# Reading a nanobody interface with a bacterial ACR family protein

How can one binder satisfy a surface that mixes aromatic rings, exposed backbone and charges of both signs? Nonpolar groups gain from burial, while polar groups give up water and need partners in return. Here a nanobody faces that problem on a bacterial ACR family protein, possibly a single domain of it.

Target sequence: MLCGYVYSDAKEVCIKEACVEAEIASTDLEKQQGLMERETLAQDGGMLFVFEEEKVRTFWMKNMRFPLDIIWVDADKRIVDIHENVPPCHGSCPANICEFPVKFVLEVNSGFVERNKIQVGDTLEF

Starting nanobody: QVQLVETGGGLVQPGGSLRLSCTASGFTIKDFLMTWYRQAPGKQRELVAVISDNGSTTNYTDSVRGRFTISRDNTKNMVYLQMNSLKPEDTAVYYCNVGVGDSWGQGTQVTVSS

Predicted complex (target, then binder):
Amino acid sequence: MLCGYVYSDAKEVCIKEACVEAEIASTDLEKQQGLMERETLAQDGGMLFVFEEEKVRTFWMKNMRFPLDIIWVDADKRIVDIHENVPPCHGSCPANICEFPVKFVLEVNSGFVERNKIQVGDTLEF
Amino acid sequence: QVQLVETGGGLVQPGGSLRLSCTASGFTIKDFLMTWYRQAPGKQRELVAVISDNGSTTNYTDSVRGRFTISRDNTKNMVYLQMNSLKPEDTAVYYCNVGVGDSWGQGTQVTVSS
């Protein structure tokens, strides 16, 4: 029997014409683990963090093995902030903070935002 | 399973000080960044301060920088917020939070009034 860490579902998340197959992190355990310790993330892969409440949130890159673009999203599924090319971190890691309330966060491979010309104000579909 | 219990709030005059405590149970905080938020009446919950897992980095919202200090004691599974030079604008319910969690306790009320 193979036993590994597996998120329950994946969902297609699109911004304009760009789509990723995003793993869903909705429980506290899933959100705390995030993409930590992963060796790679497929170019069209990502993780969508789903929160019960829209509020200002903090994220970090502790135990990541590759850089990410972090896309911060409000309750209307509109992008309110983007942190591009956020490096992996080991040791004591600083917080990445979005000053606007968010209900979703999409993590994708670094470069996704630039390649697809994603901007604040764009809307996610999922 | 995860529980966060905030204590130390109260009524204080402007210019006064309070120290808030956050006791965590059901997990150990040593591997997580910890955050204080506050919610004033009629307002959204806002970030106040954040501290890295070993305490080496901190960040504060501008309105409290220089007056509030976040700290942690990983051996006691606790996080603190030292609040000095309190102003009426600091009146709020204060909450702590762990990592990227979505679980909240009841918070602790801080009221700054003459």
């Amino acid at each position: 029997m193979l036993c590994g860490y597996v998120y329950s579902d994946a969902k297609e998340v699109c911004i304009k014409e760009a789509c990723v197959e995003a793993e869903i992190a909705s429980t506290d355990l899933e959100k705390q683990q995030g993409l930590m310790e992963r060796e790679t993330l497929a170019q069209d892969g990502g993780m969508l963090f789903v929160f019960e409440e829209e509020k200002v949130r903090t994220f970090w890159m502790k135990n990541m093995r590759f850089p990410l673009d972090i896309i911060w999203v409000d309750a209307d599924k509109r992008i309110v902030d983007i942190h591009e090319n956020v490096p992996p971190c080991h040791g004591s890691c600083p917080a990445n903070i979005c000053e606007f309330p968010v209900k979703f966060v999409l993590e994708v491979n670094s470069g996704f935002v630039e390649r697809n010309k994603i901007q604040v104000g764009d809307t996610l579909e999922f | 399973q995860v529980q966060l219990v905030e204590t130390g709030g109260g009524l204080v005059q402007p210019g006064g000080s309070l120290r808030l405590s956050c006791t965590a149970s059901g997990f150990t905080i040593k591997d997580f960044l910890m955050t204080w938020y506050r919610q004033a009446p009629g307002k959204q919950r806002e970030l106040v301060a954040v501290i890295s897992d070993n305490g080496s980095t901190t960040n504060y919202t501008d309105s409290v920088r220089g007056r509030f200090t976040i700290s942690r004691d990983n051996t006691k599974n606790m996080v603190y917020l030292q609040m000095n030079s309190l102003k009426p604008e600091d009146t709020a319910v204060y909450y702590c939070n762990v990592g990227v969690g979505d679980s909240w306790g009841q918070g602790t009320q801080v009221t700054v009034s003459s």

All structures and binding effects here are predicted by computation, and none is measured. Numbering runs sequentially along each chain, without an antibody numbering scheme. Each variant is made from, and compared with, the running best. That is initially the starting nanobody, which has no reliably modelled position on the target.

## Variant 1

What do D31N and T35S in CDR1 do alongside D102T in CDR3?

Prediction: Computed binding goes down. The substitutions remove two negative charges and a methyl group, but neither design docks reliably, so contacts offer no explanation.

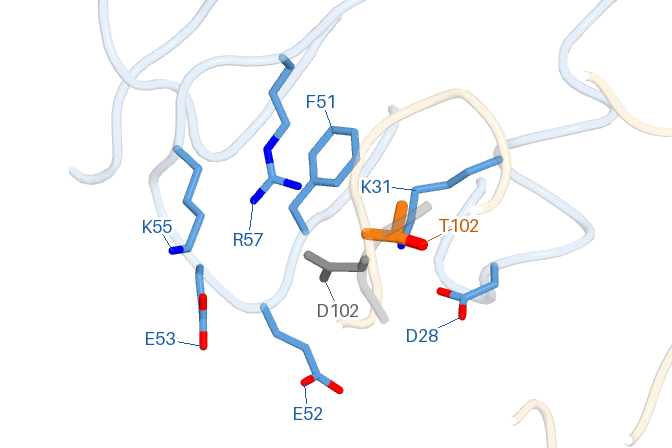
D102T near target Lys31, Glu52 and Arg57, with the old side chain gray, the new one orange and target residues blue. Only one of the repeated predictions is pictured each time, with dashes for its possible hydrogen bonds; the discussion ignores those that don't recur across predictions.

## Variant 2

What follows from T57V in CDR2 with G99A in CDR3?

Prediction: Computed binding goes up, making this the running best. A credible complex appears, in which binder Val57 grazes target Ser92 and Pro94, and binder Ala99 rests against target Trp60. Both substitutions add nonpolar character, and alanine may steady the loop, but their contributions cannot be separated.

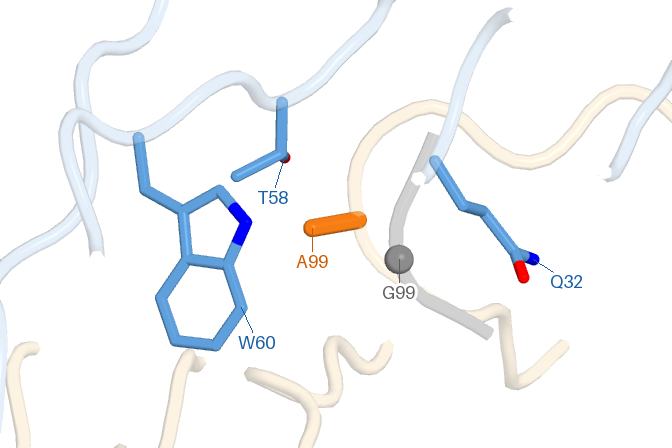
G99A with target Gln32, Thr58 and Trp60.

## Variant 3

How does V100F in CDR3 fare alone?

Prediction: Computed binding goes down. Binder Val100 nestles among target Lys31, Phe49, Phe51 and Phe59, and its backbone hydrogen-bonds to that of target Thr58. With phenylalanine, no dependable arrangement emerges. Despite its aromatic lining, this spot seems to suit a compact nonpolar group.

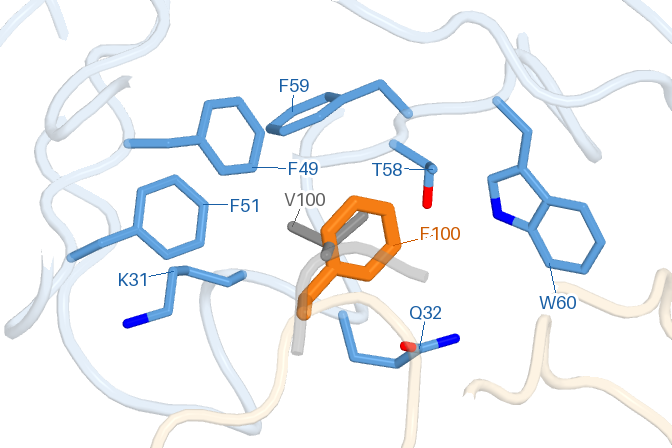
V100F with target Lys31, Phe49, Phe51 and Phe59.

## Variant 4

What if V100F comes with F32Y in CDR1?

Prediction: Again, computed binding goes down. Binder Tyr32 lies against target Gln32, as phenylalanine does. Binder Phe100 contacts target Lys31, Gln32 and Phe59, but loses valine's contacts with Phe49 and Phe51 and its backbone bond to Thr58. The ring apparently sits differently, and a new salt bridge from binder Arg45 to target Glu53 does not compensate.

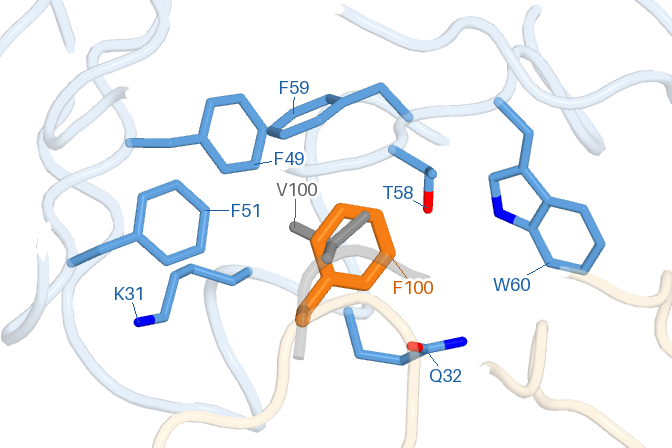
V100F with target Gln32, Thr58 and Phe59.

## Variant 5

What is the effect of D31I, D53S in CDR2, and V100T?

Prediction: Computed binding goes down sharply, and the placement becomes uncertain. In the running best, binder Asp53 leans on target Trp60 and forms a salt bridge with Lys62, which also hydrogen-bonds to binder Asp31 through backbone. Serine cannot supply that charge, while binder Thr100 brings a hydroxyl to a nonpolar spot. Any of the three changes could contribute.

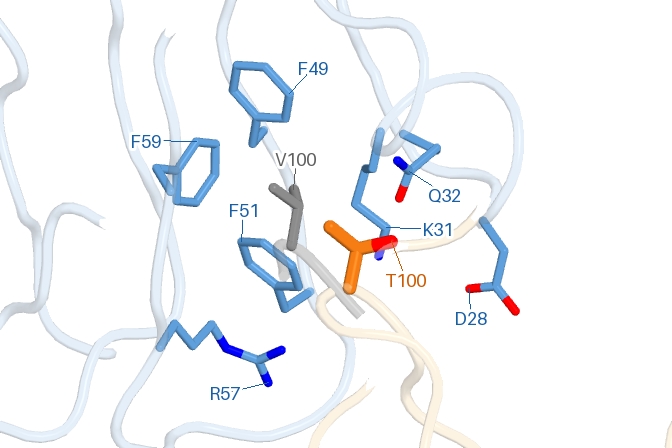
V100T with target Phe49, Phe51 and Phe59.

## Variant 6

How do S52N in CDR2, A99Q and D102H combine?

Prediction: Computed binding goes down steeply, leaving no trustworthy complex. Binder Asp102 forms salt bridges with target Lys31 and Arg57, which mostly neutral histidine is unlikely to replace. The other substitutions enlarge binder Ser52, hydrogen-bonded to target Ser92, and binder Ala99, beside target Trp60, so crowding is also possible.

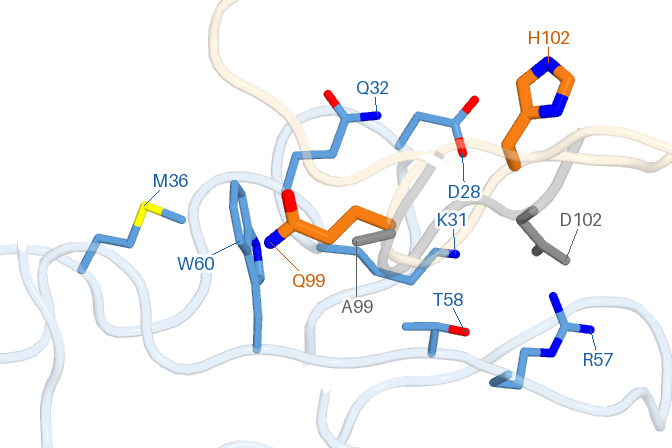
D102H and A99Q laid onto the earlier design's pose, with target Lys31, Arg57 and Trp60.

## Variant 7

What does F32S do by itself?

Prediction: Computed binding goes up by a large margin, and this becomes the running best. Where the ring presses against target Gln32, binder Ser32 only brushes Gln32 and Trp60. Binder Ala99 shifts from target Trp60 to Thr58, and some hydrogen bonds elsewhere disappear. The contacts do not explain the gain, though removing bulk may let the loops settle better.

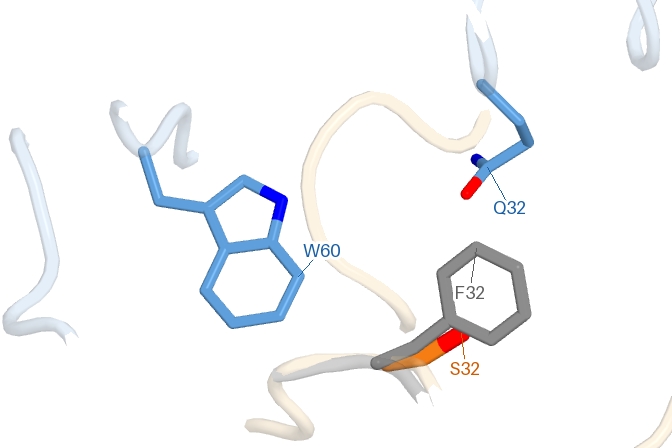
F32S with target Gln32 and Trp60.

## Variant 8

And S32L at the same position?

Prediction: Computed binding goes down markedly. Binder Leu32 makes the same faint contacts with target Gln32 and Trp60 as serine, so these cannot explain the difference. The position probably favors a small polar residue, perhaps for the shape of the loop.

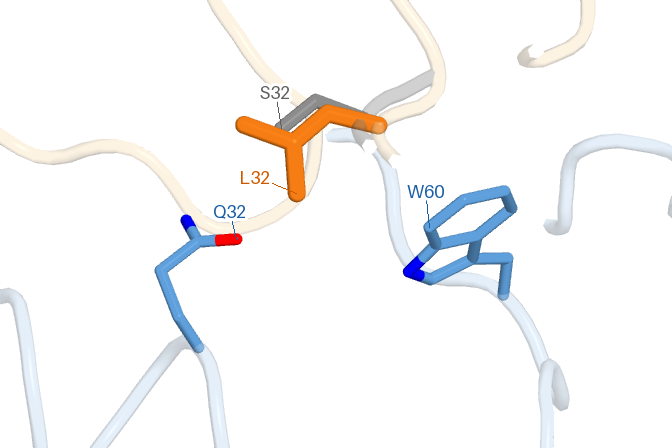
S32L with target Gln32 and Trp60.

## Variant 9

What comes of two tyrosines, S52Y and V100Y?

Prediction: Computed binding goes down a long way. Binder Ser52 only skims target Ser92 and Cys93, whereas Tyr52 lies against Cys93 and Pro94 and hydrogen-bonds to the Ala95 backbone. Binder Tyr100 keeps valine's contacts and adds a bond to the target Trp60 backbone. However, binder Thr35 and Ala99 leave target Thr58, and binder Ser56 loses its bond to target Ser92. The rings may win their contacts by displacing neighbors.

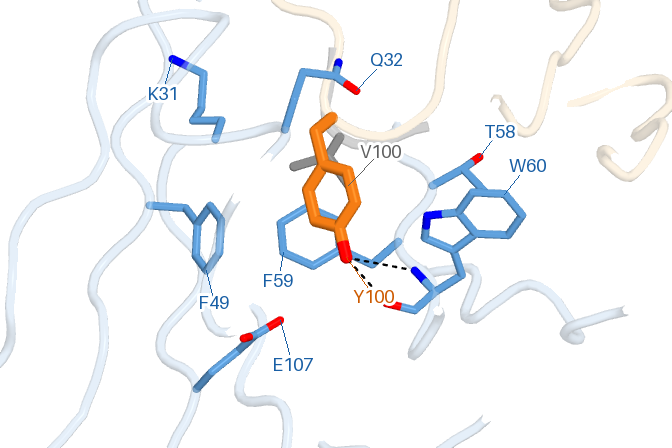
V100Y with target Phe49, Thr58, Phe59 and Trp60.

## Variant 10

Where do S32R and L33T in CDR1, plus A99S, lead?

Prediction: Computed binding goes down heavily, and the docking is unreliable. Binder Leu33 covers target Trp60 and Ala95, and binder Ala99 meets target Thr58. Making both more polar could weaken that packing, while arginine returns bulk to binder position 32. No single cause is isolated.

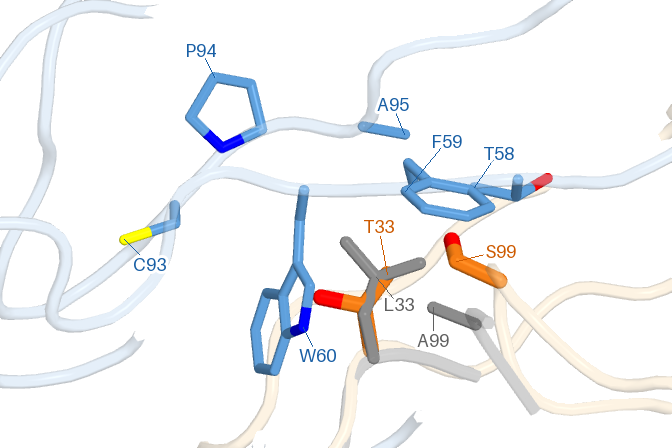
L33T and A99S laid onto the earlier design's pose, with target Thr58, Trp60 and Ala95.

## Variant 11

How does S32G fare with G101A in CDR3?

Prediction: Computed binding goes down. Binder Gly32 retains only a light touch on target Trp60. Binder Ala101 grazes target Asp28, Gln32, Phe51 and Arg57, but lacks glycine's backbone-mediated hydrogen bond to Arg57. That loss, or extra flexibility in CDR1, may be responsible.

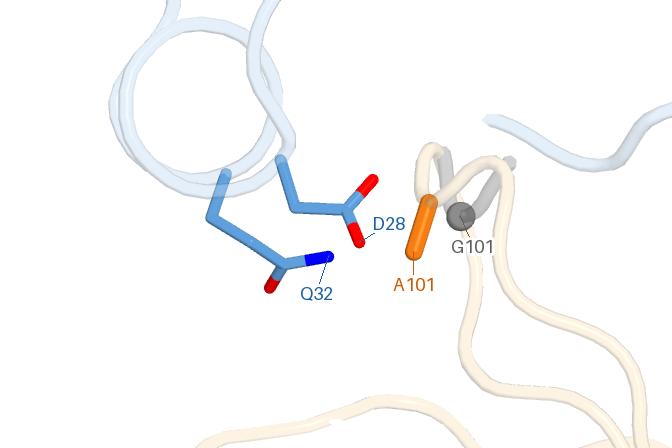
G101A with target Asp28 and Gln32.

## Variant 12

What happens with D53M and D102S?

Prediction: Computed binding goes down greatly, with no convincing placement. The pair removes the carboxylates that engage target Lys62 on one side and Lys31 and Arg57 on the other. Losing those salt bridges is a likely cause, though each substitution's share is unknown.

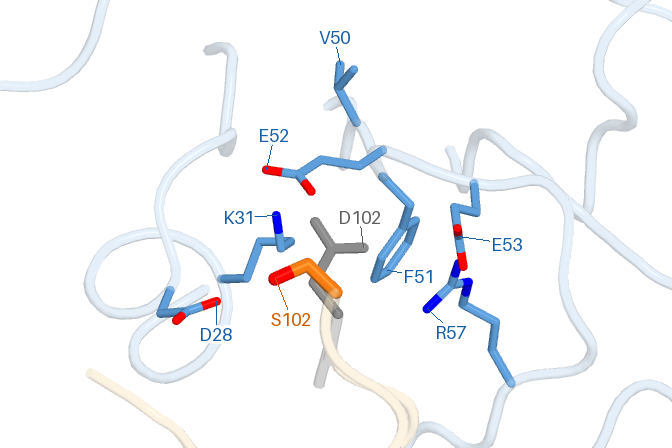
D102S laid onto the earlier design's pose, with target Lys31, Glu52 and Arg57.

## Variant 13

What results from N54D and S56E in CDR2, together with G101S?

Prediction: Computed binding goes up, and all three join the running best. Binder Asp54 keeps asparagine's hydrogen bond to target Ser92 and adds packing there, while binder Glu56 gives up serine's bond to it. Binder Ser101 preserves the bond to target Arg57 and settles against Asp28 and Gln32. Binder Asp102 and Ser103 gain hydrogen bonds to target Asp28. A better polar fit around CDR3 is plausible, but no substitution can take the credit alone.

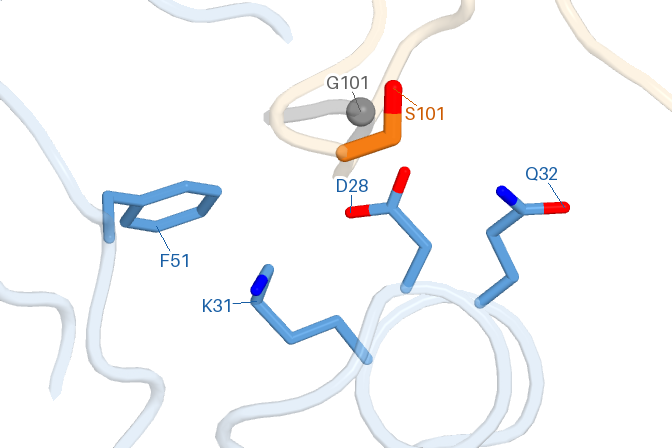
G101S with target Asp28, Lys31 and Gln32.

## Variant 14

What does reversing a charge with D102R do?

Prediction: Computed binding goes down substantially. Binder Asp102 sits near the like charges of target Asp28 and Glu52, yet bridges to Lys31 and Arg57, contacts Phe51 and hydrogen-bonds to the Glu52 backbone. Arginine trades all this for a salt bridge with target Asp28. The target's positive groups appear to matter more here than its negative ones.

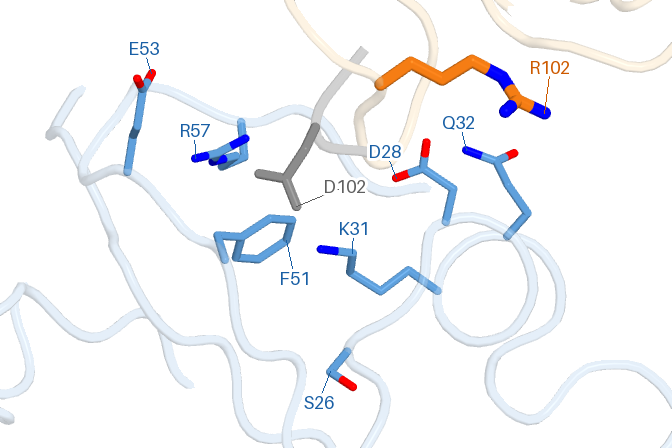
D102R with target Asp28, Lys31 and Arg57.

## Variant 15

And D102P?

Prediction: Computed binding goes down sharply, and the model cannot place the nanobody with confidence. Proline lacks both the carboxylate that pairs with target Lys31 and Arg57 and a backbone NH. It also constrains the loop, so lost charge and altered shape may both count.

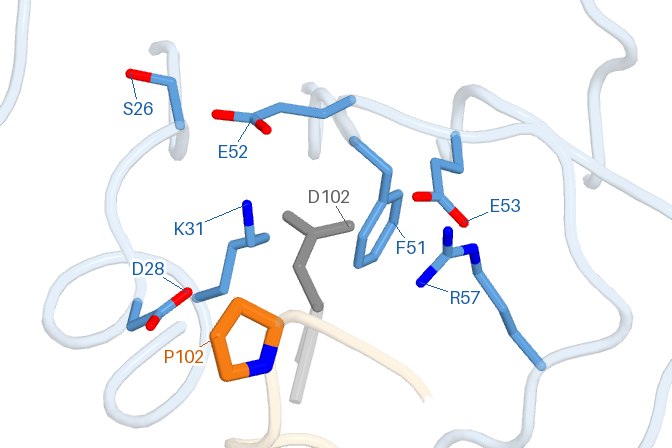
D102P with target Lys31, Glu52 and Arg57.

## Variant 16

How does V100F behave alongside S101A?

Prediction: Computed binding goes down by a wide margin. Binder Phe100 faces target Asp28, Lys31 and Gln32, abandoning Phe49, Phe59 and the Thr58 backbone bond. Binder Ala101 loses serine's bond to target Arg57, and binder Asp102 loses its salt bridge to the same residue. This suggests a disturbance along CDR3.

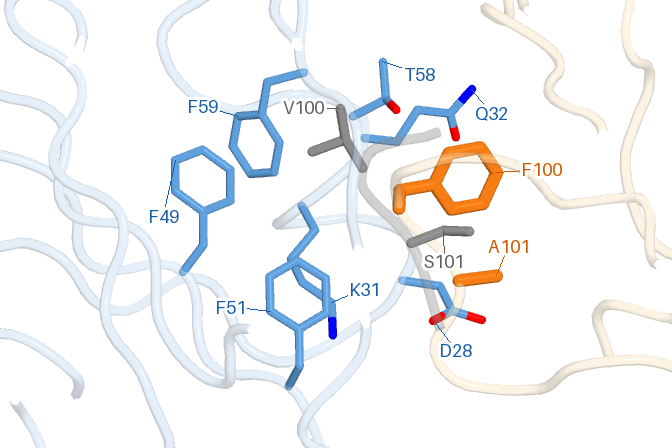
V100F and S101A with target Asp28, Lys31, Phe49 and Phe59.

## Variant 17

What do L33I, V57G and A99Y do together?

Prediction: Computed binding goes down considerably. Binder Ile33 keeps leucine's contacts with target Trp60 and Ala95, but binder Gly57 loses valine's hold on target Ser92 and Pro94. Binder Tyr99 reaches target Phe59 and Trp60 instead of Thr58, which also loses contacts with binder Thr35 and Tyr37. A gap at one position and crowding at another could explain the result.

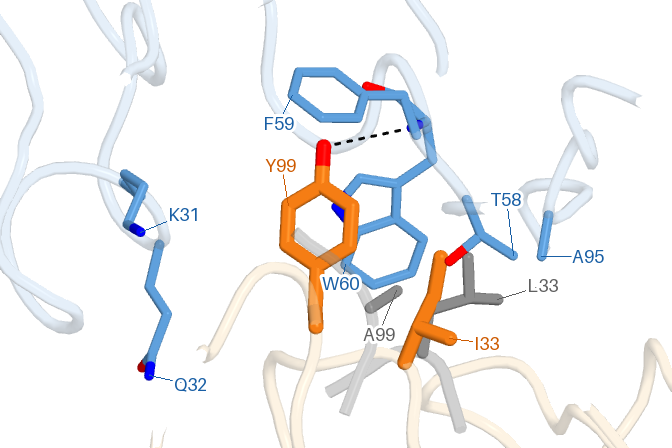
L33I and A99Y with target Thr58, Phe59, Trp60 and Ala95.

## Variant 18

What is the outcome of D31N, L33I and D102G?

Prediction: Computed binding goes down steeply, and no reliable complex remains. Binder Asp31 only brushes target Trp60, and isoleucine can preserve the contacts of binder Leu33. Given the single substitutions at binder position 102, losing its salt bridges to target Lys31 and Arg57 is the likeliest cause.

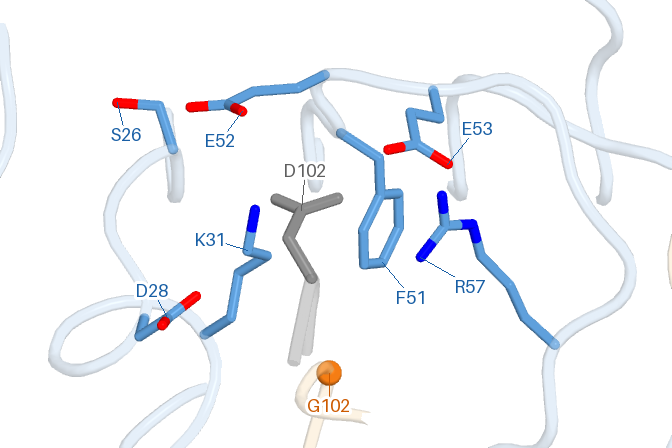
D102G with target Lys31, Glu52 and Arg57.

## The overall best

Variant 13 is the overall best, carrying F32S, N54D, S56E, T57V, G99A and G101S. Its computed binding is far above that of the start, and its interface is confidently modelled.

Final nanobody: QVQLVETGGGLVQPGGSLRLSCTASGFTIKDSLMTWYRQAPGKQRELVAVISDDGEVTNYTDSVRGRFTISRDNTKNMVYLQMNSLKPEDTAVYYCNVAVSDSWGQGTQVTVSS

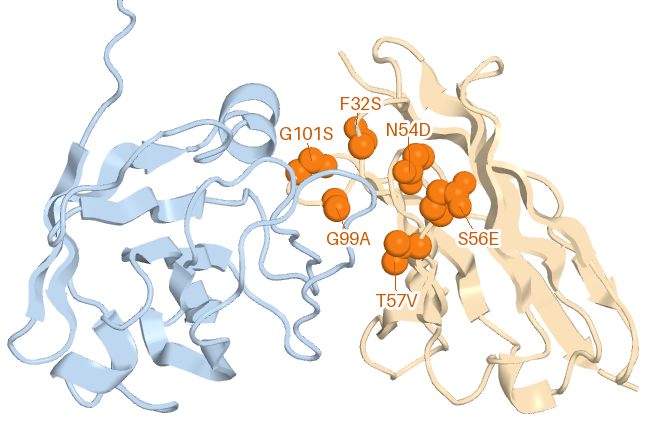
The whole final complex, with the target pale blue, the binder pale orange and side chains that differ from the start as orange spheres.

## What this target wants

The predictions favor an interface centered on CDR3. Binder position 100 calls for compact, nonpolar valine against target Phe49 and Phe59, with its backbone bonded to Thr58. Position 102 calls for aspartate to pair with target Lys31 and Arg57. In the binder's CDR1, single substitutions support small, polar serine at 32.

Evidence from combined substitutions is less direct. It favors binder Ala99 against target Thr58, binder Ser101 beside target Asp28 and Gln32, and binder Asp53 opposite target Lys62. It also favors nonpolar cover from binder Leu33 over target Trp60 and from binder Val57 over target Pro94.

The predictions argue against bulk at binder position 32, aromatic rings at 100 and removing the negative charge at 102. Extra contacts are worth little here when they come at the expense of those a neighbor already makes.